# Shaping a minibinder against a dihydroneopterin aldolase/epimerase domain

The target was a dihydroneopterin aldolase/epimerase domain-containing protein from a Euryarchaeota archaeon. Its binding site combined a strand running from Val19 to Glu25 with the neighbouring N-terminal helix. A 65-residue minibinder paired its second strand with the target's strand and laid its first helix alongside.

Target sequence: MTELVDALVSVLTKSSEDVTVIFLEDAVREIEVGIHDFEQDATQPVRFDIHAIQSGSQRPAGEDINQVLDYEFLQTALDSVIARGRFGLLESLASELLDELLTPTLVVAASVKITKLEIPHFEGELGCSVTRLK

Starting binder: NDTLVVPLSELEEVVREILALMEEHRERNRGRVRVYRLIFQRDGDRVTITLPQPANLPPITLSRN

This is the structural model for those sequences.
């Protein structure tokens, strides 16, 4: 979160362009991930929290369509990446998701947090959080 | 929509406060997919921050004392 705040302040300090931060949080998907034998050939629930910073976006006053398109972008990027197949490490999944999120020229930074929700013999949460600036 | 206007020099502090409010809102609404949008419009040394109200979720109120 601190890196995202620093990136946002940096972008706003360097430019007079409008900046939008979009958040897709608590998005749970059933995916194949992990390197352990019991994780093979099975899906598990994984929570995604995604933040993207867009710069240069121009909005007409009162237009809701831009809000819908921004959210569809995040959901489409997530579903596109997980559809590529199985991942071993969460860090690999995070890296591919960040690559996808940063593809549009207007996206200048992104942050992903990936959390396994059902870990056998473990009561806590296990995951990774990665932030990338362009 | 809640809107706040701040000097650029106070931006980092205000953004941290807004993110804390959004985190509290997220925790109260856990289990529902959440989509938020923050819009920053710079005019000289002032920044206008807009938080469009989330659809189908309780509102978030921006305030500054």
């Amino acid at each position: 979160m601190t890196e995202l705040v620093d990136a946002l302040v940096s972008v706003l300090t360097k430019s007079s362009e409008d900046v939008t931060v979009i958040f897709l949080e608590d998005a749970v998907r059933e995916i194949e991930v992990g390197i352990h034998d019991f994780e093979q050939d099975a899906t598990q629930p994984v929570r995604f929290d995604i933040h993207a910073i867009q710069s240069g976006s121009q909005r007409p006053a009162g237009e809701d369509i831009n809000q819908v398109l921004d959210y569809e972008f995040l959901q489409t990027a997530l579903d596109s990446v997980i559809a590529r197949g199985r991942f071993g490490l969460l860090e690999s999944l995070a890296s591919e998701l960040l690559d996808e999120l940063l593809t549009p020229t207007l996206v200048v930074a992104a942050s992903v947090k990936i959390t396994k929700l059902e870990i056998p013999h473990f009561e806590g949460e296990l995951g990774c959080s990665v932030t990338r600036l362009k | 929509n809640d809107t706040l206007v701040v000097p650029l020099s106070e931006l980092e502090e205000v953004v941290r406060e807004i993110l804390a409010l959004m985190e509290e809102h997220r925790e109260r609404n856990r289990g529902r997919v959440r989509v938020y949008r923050l819009i920053f419009q710079r005019d000289g040394d002032r920044v206008t921050i807009t938080l469009p109200q989330p659809a189908n979720l309780p509102p978030i109120t921006l305030s500054r004392n």

All structures and binding outcomes here were computed, and none was measured. Each mutant was built on the best design so far, called the reference, and compared with it. Residues belong to the binder unless labelled as the target's.

## 1. Glu12Gln

Glu12, on the first helix, lay near the like charge of target Asp6. Given this swap, the mutant was expected to equal the reference in binding, and it was not kept. Gln12 hydrogen-bonded to target Asp6 and packed against target Val9, while Arg16 left target Val5. The charge repulsion had apparently cost little.

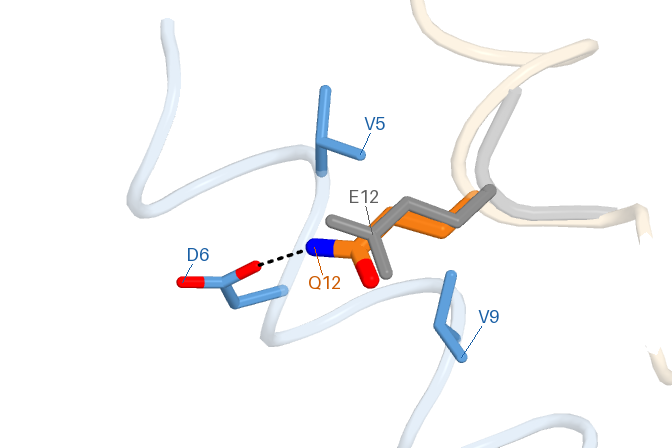
Glu12Gln beside target Val5, Asp6 and Val9, with the old side chain gray, the new one orange and target residues blue. Dashes in these pictures mark polar contacts in a single prediction; some don't hold up in repeat predictions, and the text doesn't count them.

## 2. Arg26His/Leu38Gln/Arg42Gly

Helical Arg26 formed a salt bridge with target Glu25. On the second strand, Leu38 paired its backbone with target Val21 and rested on target Phe23, while Arg42 hydrogen-bonded to the backbone of target Leu12 and Thr13.

The mutant looked like a far worse binder than the reference, and no reliable bound structure emerged. A polar glutamine in a hydrophobic contact was a plausible cause, but the swaps could not be judged separately.

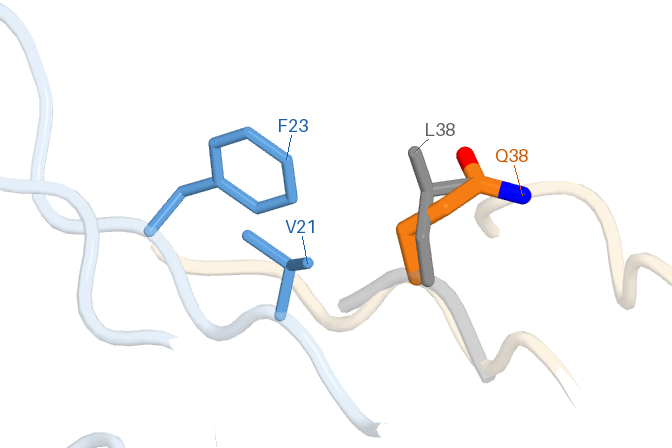
Leu38Gln with target Val21 and Phe23.

## 3. Phe40Met/Gln41Thr

Phe40, on the second strand, nestled against target Leu8, Leu12 and Val19, and Gln41 touched target Asp18. Predicted binding was diminished in this mutant.

Met40 kept the backbone pairing but lost side-chain packing on target Val19, while Thr41 gained a hydrogen bond to target Asp18. Flexible methionine may have filled the hydrophobic patch less well than the ring.

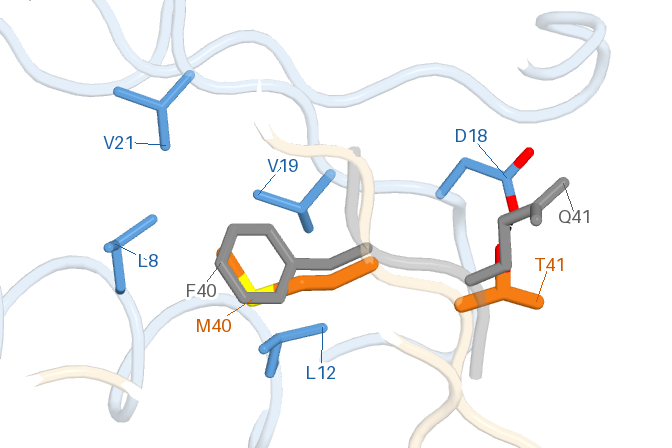
Phe40Met/Gln41Thr among target Leu8, Leu12, Asp18, Val19 and Val21.

## 4. Pro52Glu

Pro52, on the third strand, only grazed target Gln67. With glutamate there, the mutant was expected to surpass the reference, and it took over that role.

Glu52 made no lasting target contact, so the interface did not explain the gain. Proline lacks a backbone NH and suits strands poorly, so its removal may have helped the binder's own sheet.

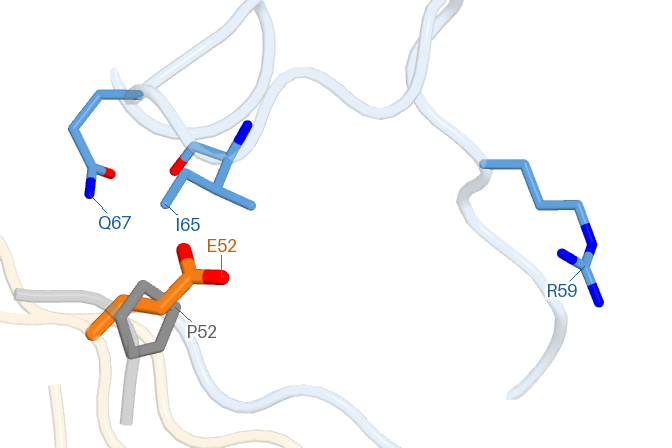
Pro52Glu near target Arg59, Ile65 and Gln67.

## 5. Arg34Tyr/Glu52Asp

Arg34, on the second strand, paired its backbone with target Glu25 and formed a salt bridge with target Asp26. Glu52 had no stable partner on the target. This mutant looked like a worse binder than the reference.

Tyr34 preserved the pairing but could not make the salt bridge, and Asp52 made no lasting contact. Either the lost charge or aspartate's poor strand propensity could have been responsible.

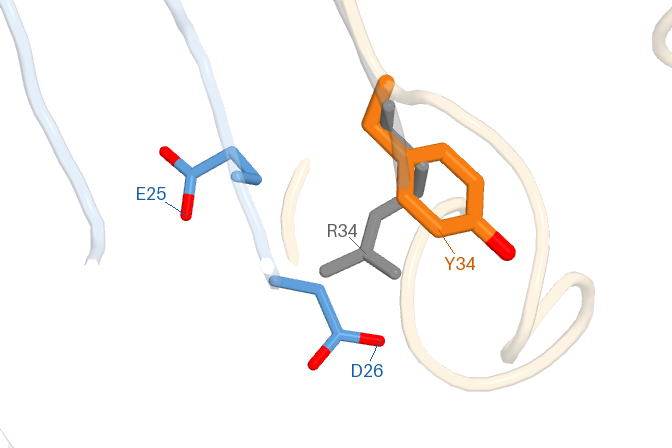
Arg34Tyr beside target Glu25 and Asp26.

## 6. Tyr36Ile/Arg37Ile

Within the pairing strand, Tyr36 lay against target Phe23 and Glu25, and Arg37 against target Thr20. Modelled binding was enhanced, and the mutant became the reference.

Ile36 retained the backbone bonding and packing with target Phe23, whereas Ile37 only brushed target Thr20 and Val21. Arg26 gained a salt bridge to target Asp26 as Arg34 lost one. Since β-branched residues favor strands, the pair may have steadied the binding edge.

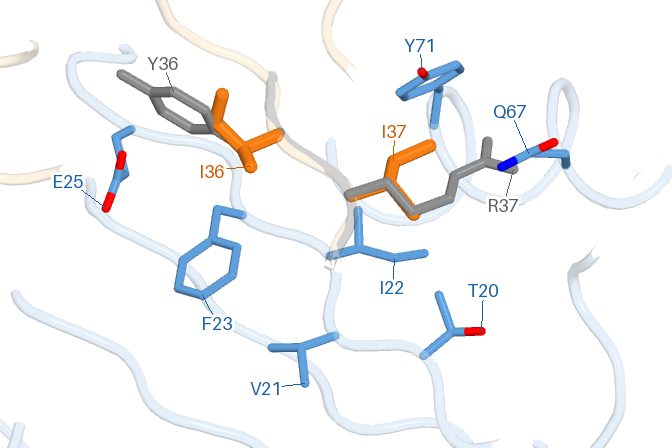
Tyr36Ile/Arg37Ile along target Thr20, Val21, Ile22, Phe23 and Glu25.

## 7. Leu11Gln/Arg26Tyr

In the first helix, Leu11 touched target Leu12, and Arg26 formed salt bridges with target Asp26 and Asp49. Given these swaps, the mutant was expected to fall short of the reference.

Gln11 still reached target Leu12, but Tyr26 merely leaned on target Glu25. The lost salt bridges, the added polarity beside a leucine, or both probably mattered.

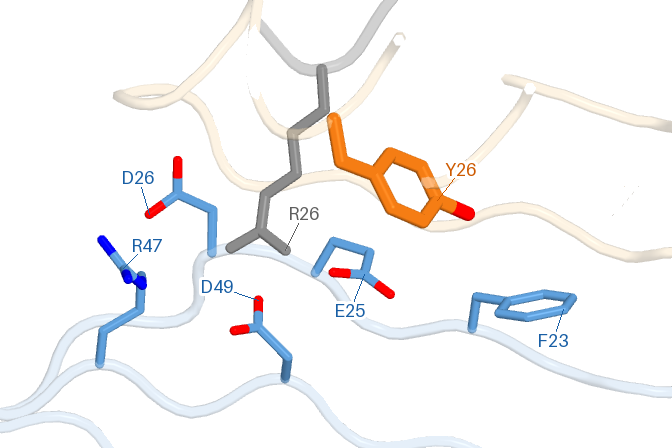
Arg26Tyr near target Glu25, Asp26, Arg47 and Asp49.

## 8. Leu38Ile

Leu38 paired with the backbone of target Val21 and packed against target Phe23. The mutant looked like neither a better nor a worse binder, so leucine stayed. Ile38 reproduced both interactions, suggesting that branching mattered little for an aliphatic side chain of this size.

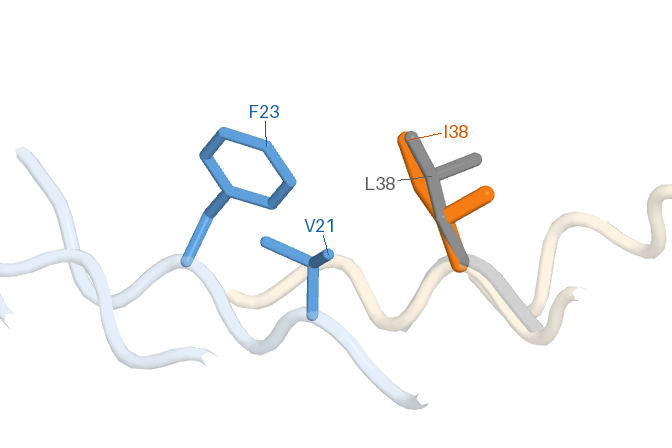
Leu38Ile against target Val21 and Phe23.

## 9. Phe40Gln/Arg42Asp

Phe40 covered target Leu8, Leu12 and Val19, and Arg42 bonded to the backbone of target Leu12 and Thr13. Predicted binding was greatly diminished.

The binder shifted: Gln40 only skimmed target Asp18, Asp42 found no stable partner, and even the distant backbone pairing of Arg34 with target Glu25 broke. Losing the hydrophobic anchor at position 40 was a likely cause, although the aspartate may have contributed.

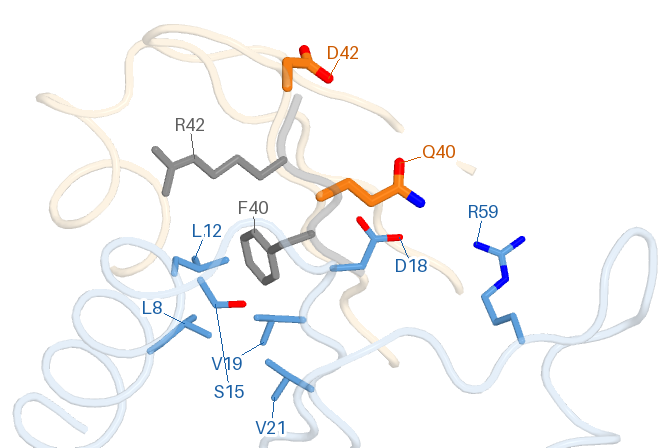
Phe40Gln/Arg42Asp near target Leu8, Leu12, Asp18 and Val19.

## 10. Leu38Phe

Leu38 sat against target Phe23, with its backbone bonded to target Val21. With an aromatic ring here, the mutant was expected to bind less well than the reference.

Phe38 kept both interactions, but Arg26 lost its salt bridges and Phe40 slipped off target Val19. Because isoleucine had been tolerated, the ring's extra bulk probably disturbed the surrounding fit.

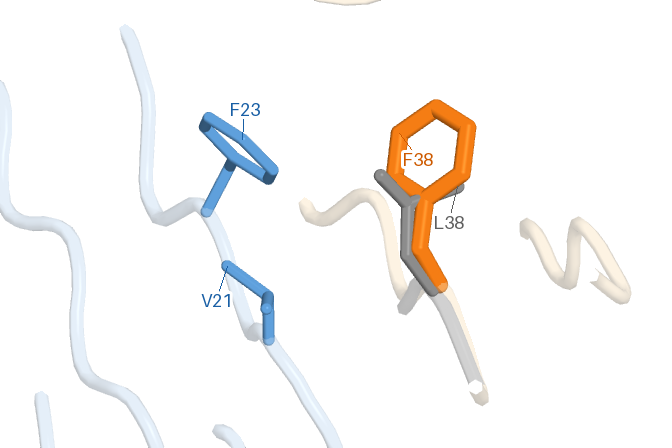
Leu38Phe against target Val21 and Phe23.

## 11. Val33Glu/Arg42Val

Val33, in the loop before the pairing strand, touched target Asp26. At the strand's far end, Arg42 bonded to the backbone of target Leu12 and Thr13. The mutant looked like a better binder and became the reference.

Glu33 packed along target Leu24, Asp26 and Ala27, formed a salt bridge with target Arg29 and hydrogen-bonded to target Gln75. Val42 rested on target Leu12. The longer reach at position 33 may have helped, though neither swap was tested alone.

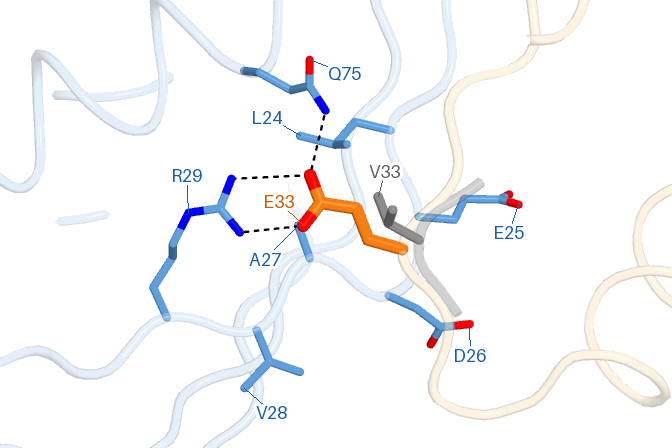
Val33Glu among target Leu24, Asp26, Ala27, Arg29 and Gln75.

## 12. Asp2Asn/Arg30Pro/Leu57Gln

Asp2, Arg30 and Leu57 all lay in loops, without persistent target contacts. Computed binding was enhanced, and all three swaps were carried forward.

The new residues made no lasting contacts either, leaving the gain unexplained by the interface. An effect on the binder's own fold, such as proline stiffening a loop, was possible.

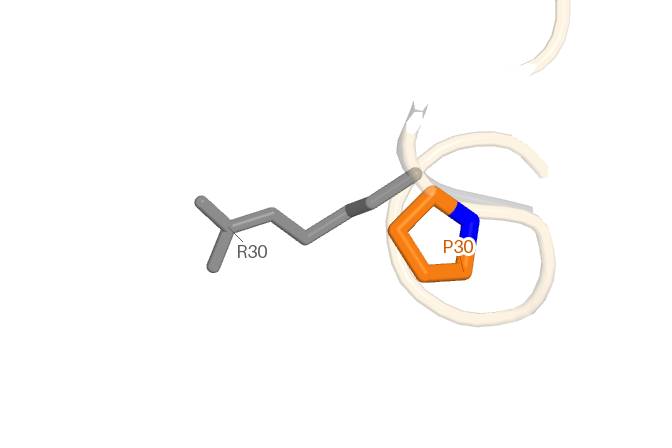
Arg30Pro, with no target residue near enough to be drawn.

## 13. Met22Glu/Pro54Phe

Helical Met22 packed against target Phe23, and the loop residue Pro54 against target Tyr71. Given these swaps, the mutant was expected to fall far short of the reference.

Phe54 still met target Tyr71, but Glu22 left target Phe23 and lay beside the like charge of target Glu25. Trading hydrophobic contact for repulsion was the likelier cause, although losing the proline may also have hurt.

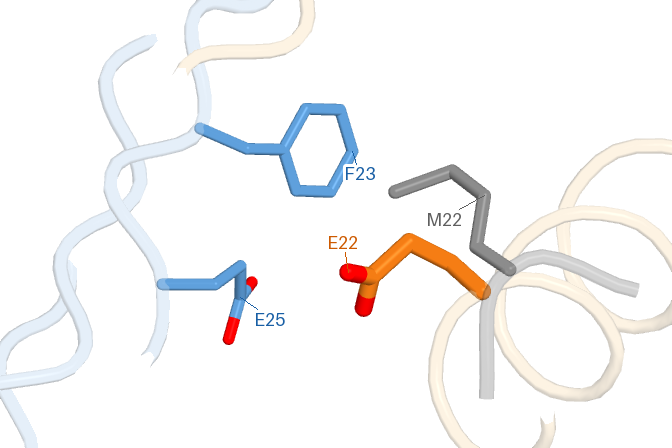
Met22Glu beside target Phe23 and Glu25.

## 14. Arg26Lys/Val35Met

Arg26 bridged target Asp26 and Asp49 while lying near the like-charged target Arg47. Val35, on the pairing strand, touched target Ile22 and Tyr71. The mutant looked about as good a binder as the reference and was not adopted.

Lys26 kept the bridge to target Asp49, and Met35 exchanged target Ile22 for Gln75 while staying on Tyr71. Preserving charge and hydrophobicity, respectively, seemed sufficient.

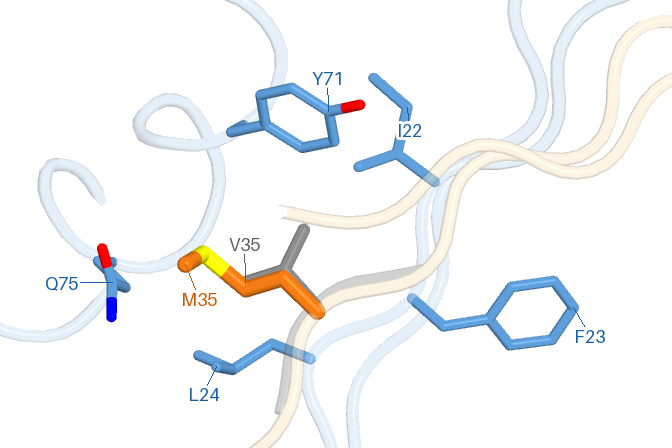
Val35Met near target Ile22, Tyr71 and Gln75.

## 15. Glu33Val/Arg34Trp/Ile39Trp

Glu33 engaged target Arg29 and Gln75, Arg34 now formed a salt bridge with target Glu25, and Ile39, further along the strand, packed against target Ile65 and Leu69. Predicted binding was diminished.

Val33 made only glancing contacts, Trp34 kept just the backbone pairing, and Trp39 turned toward target Asp18 and Arg59. Each swap gave up an interaction, so any of them could have contributed.

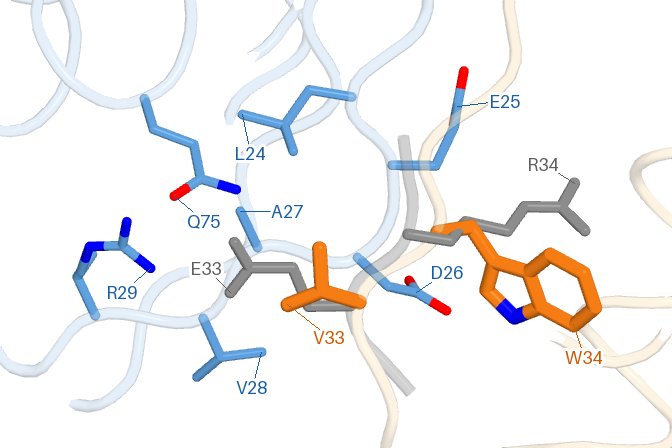
Glu33Val/Arg34Trp near target Glu25, Asp26, Arg29 and Gln75.

## 16. Leu19Phe/Glu33Leu/Phe40Tyr

Helical Leu19 touched target Met1, Leu4 and Phe23. Glu33 reached target Arg29 and Gln75, and Phe40 covered target Leu8, Leu12 and Val19. This combination was expected to bind less well than the reference.

Phe19 added contact with target Val5, Leu33 retained only target Ala27, and Tyr40 packed on target Val21 in place of Val19. The missing polar bonds at position 33, or a hydroxyl in the hydrophobic patch, may have outweighed the added packing.

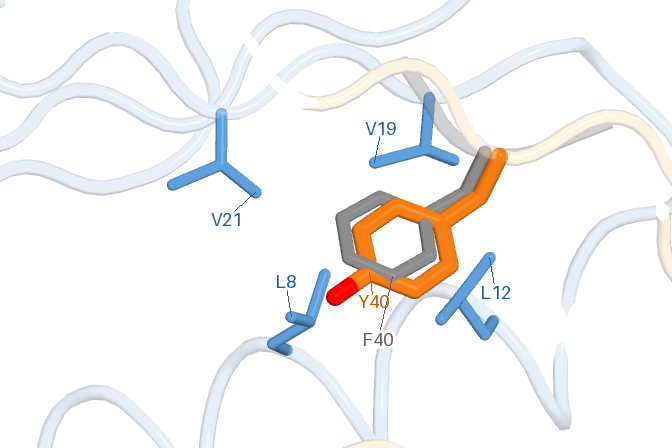
Phe40Tyr among target Leu8, Leu12, Val19 and Val21.

## 17. Val42Thr

Val42, at the end of the pairing strand, lightly touched target Leu12. The mutant looked like neither a better nor a worse binder, and valine stayed. Similarly shaped Thr42 brushed target Leu12 and Ser16, suggesting that this peripheral position did not require a purely hydrophobic residue.

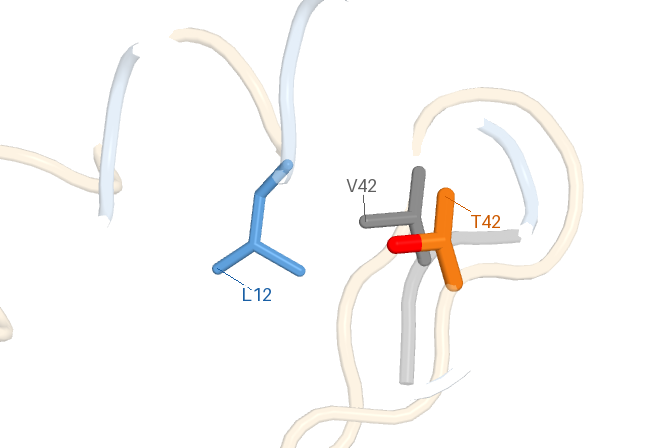
Val42Thr beside target Leu12.

## 18. Glu33Arg

Glu33 lay along target Leu24, Asp26 and Ala27 and bonded to target Arg29 and Gln75. Predicted binding was preserved despite the charge reversal, and the reference stood.

Arg33 lost the salt bridge but kept the packing and the hydrogen bond to target Gln75. Length and hydrogen bonding therefore seemed more important than charge, consistent with the weaker predictions for mutants carrying valine or leucine here.

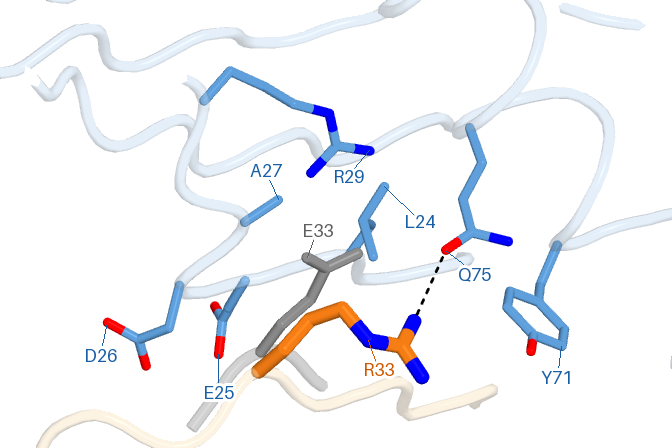
Glu33Arg among target Leu24, Asp26, Ala27, Arg29 and Gln75.

## The best design and what the target wants

Mutant 12 was the best overall, carrying Asp2Asn/Arg30Pro/Val33Glu/Tyr36Ile/Arg37Ile/Arg42Val/Pro52Glu/Leu57Gln. It was predicted to bind far better than the starting design, with a confidently modelled interface. In this structure Ile37 packed against target Ile22, Leu69 and Tyr71, and Glu52 against target Leu69 and Tyr71.

Final binder: NNTLVVPLSELEEVVREILALMEEHRERNPGRERVIILIFQVDGDRVTITLEQPANQPPITLSRN

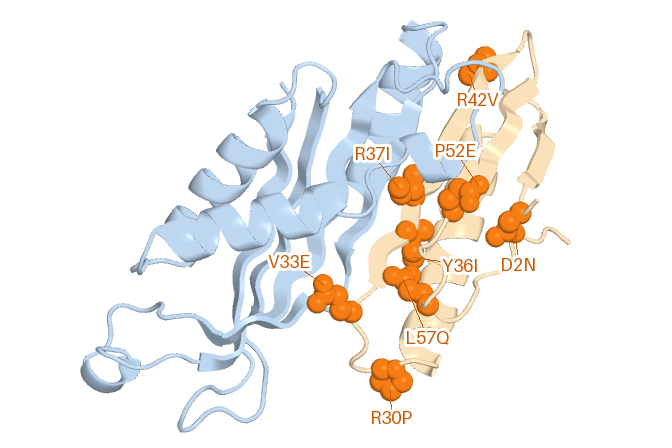
The final complex, with the target pale blue, the binder pale orange and side chains that differ from the start as orange spheres.

The predictions favored a strand whose positions 34, 36, 38 and 40 paired with the backbone of target Glu25, Phe23, Val21 and Val19. Its preferred side chains were largely hydrophobic: phenylalanine at 40 against target Leu8, Leu12 and Val19, leucine or isoleucine at 38, and isoleucines at 36, 37 and 39. From the helix, Leu11, Val15, Leu19 and Met22 extended this nonpolar surface over the target's N-terminal helix and Phe23.

At the polar end of the site, the predictions favored positive residues at 26 and 34, facing target Glu25, Asp26 and Asp49, and a long hydrogen-bonding residue of either charge at 33. Glutamate was preferred to proline at 52, while positions 12 and 42 tolerated modest changes.

The clearest single swap to avoid was phenylalanine at 38. Glutamine at 38 or 40, glutamate at 22, and aromatic residues at 26 or 34 also accompanied weaker predicted binding, though only in combination with other swaps.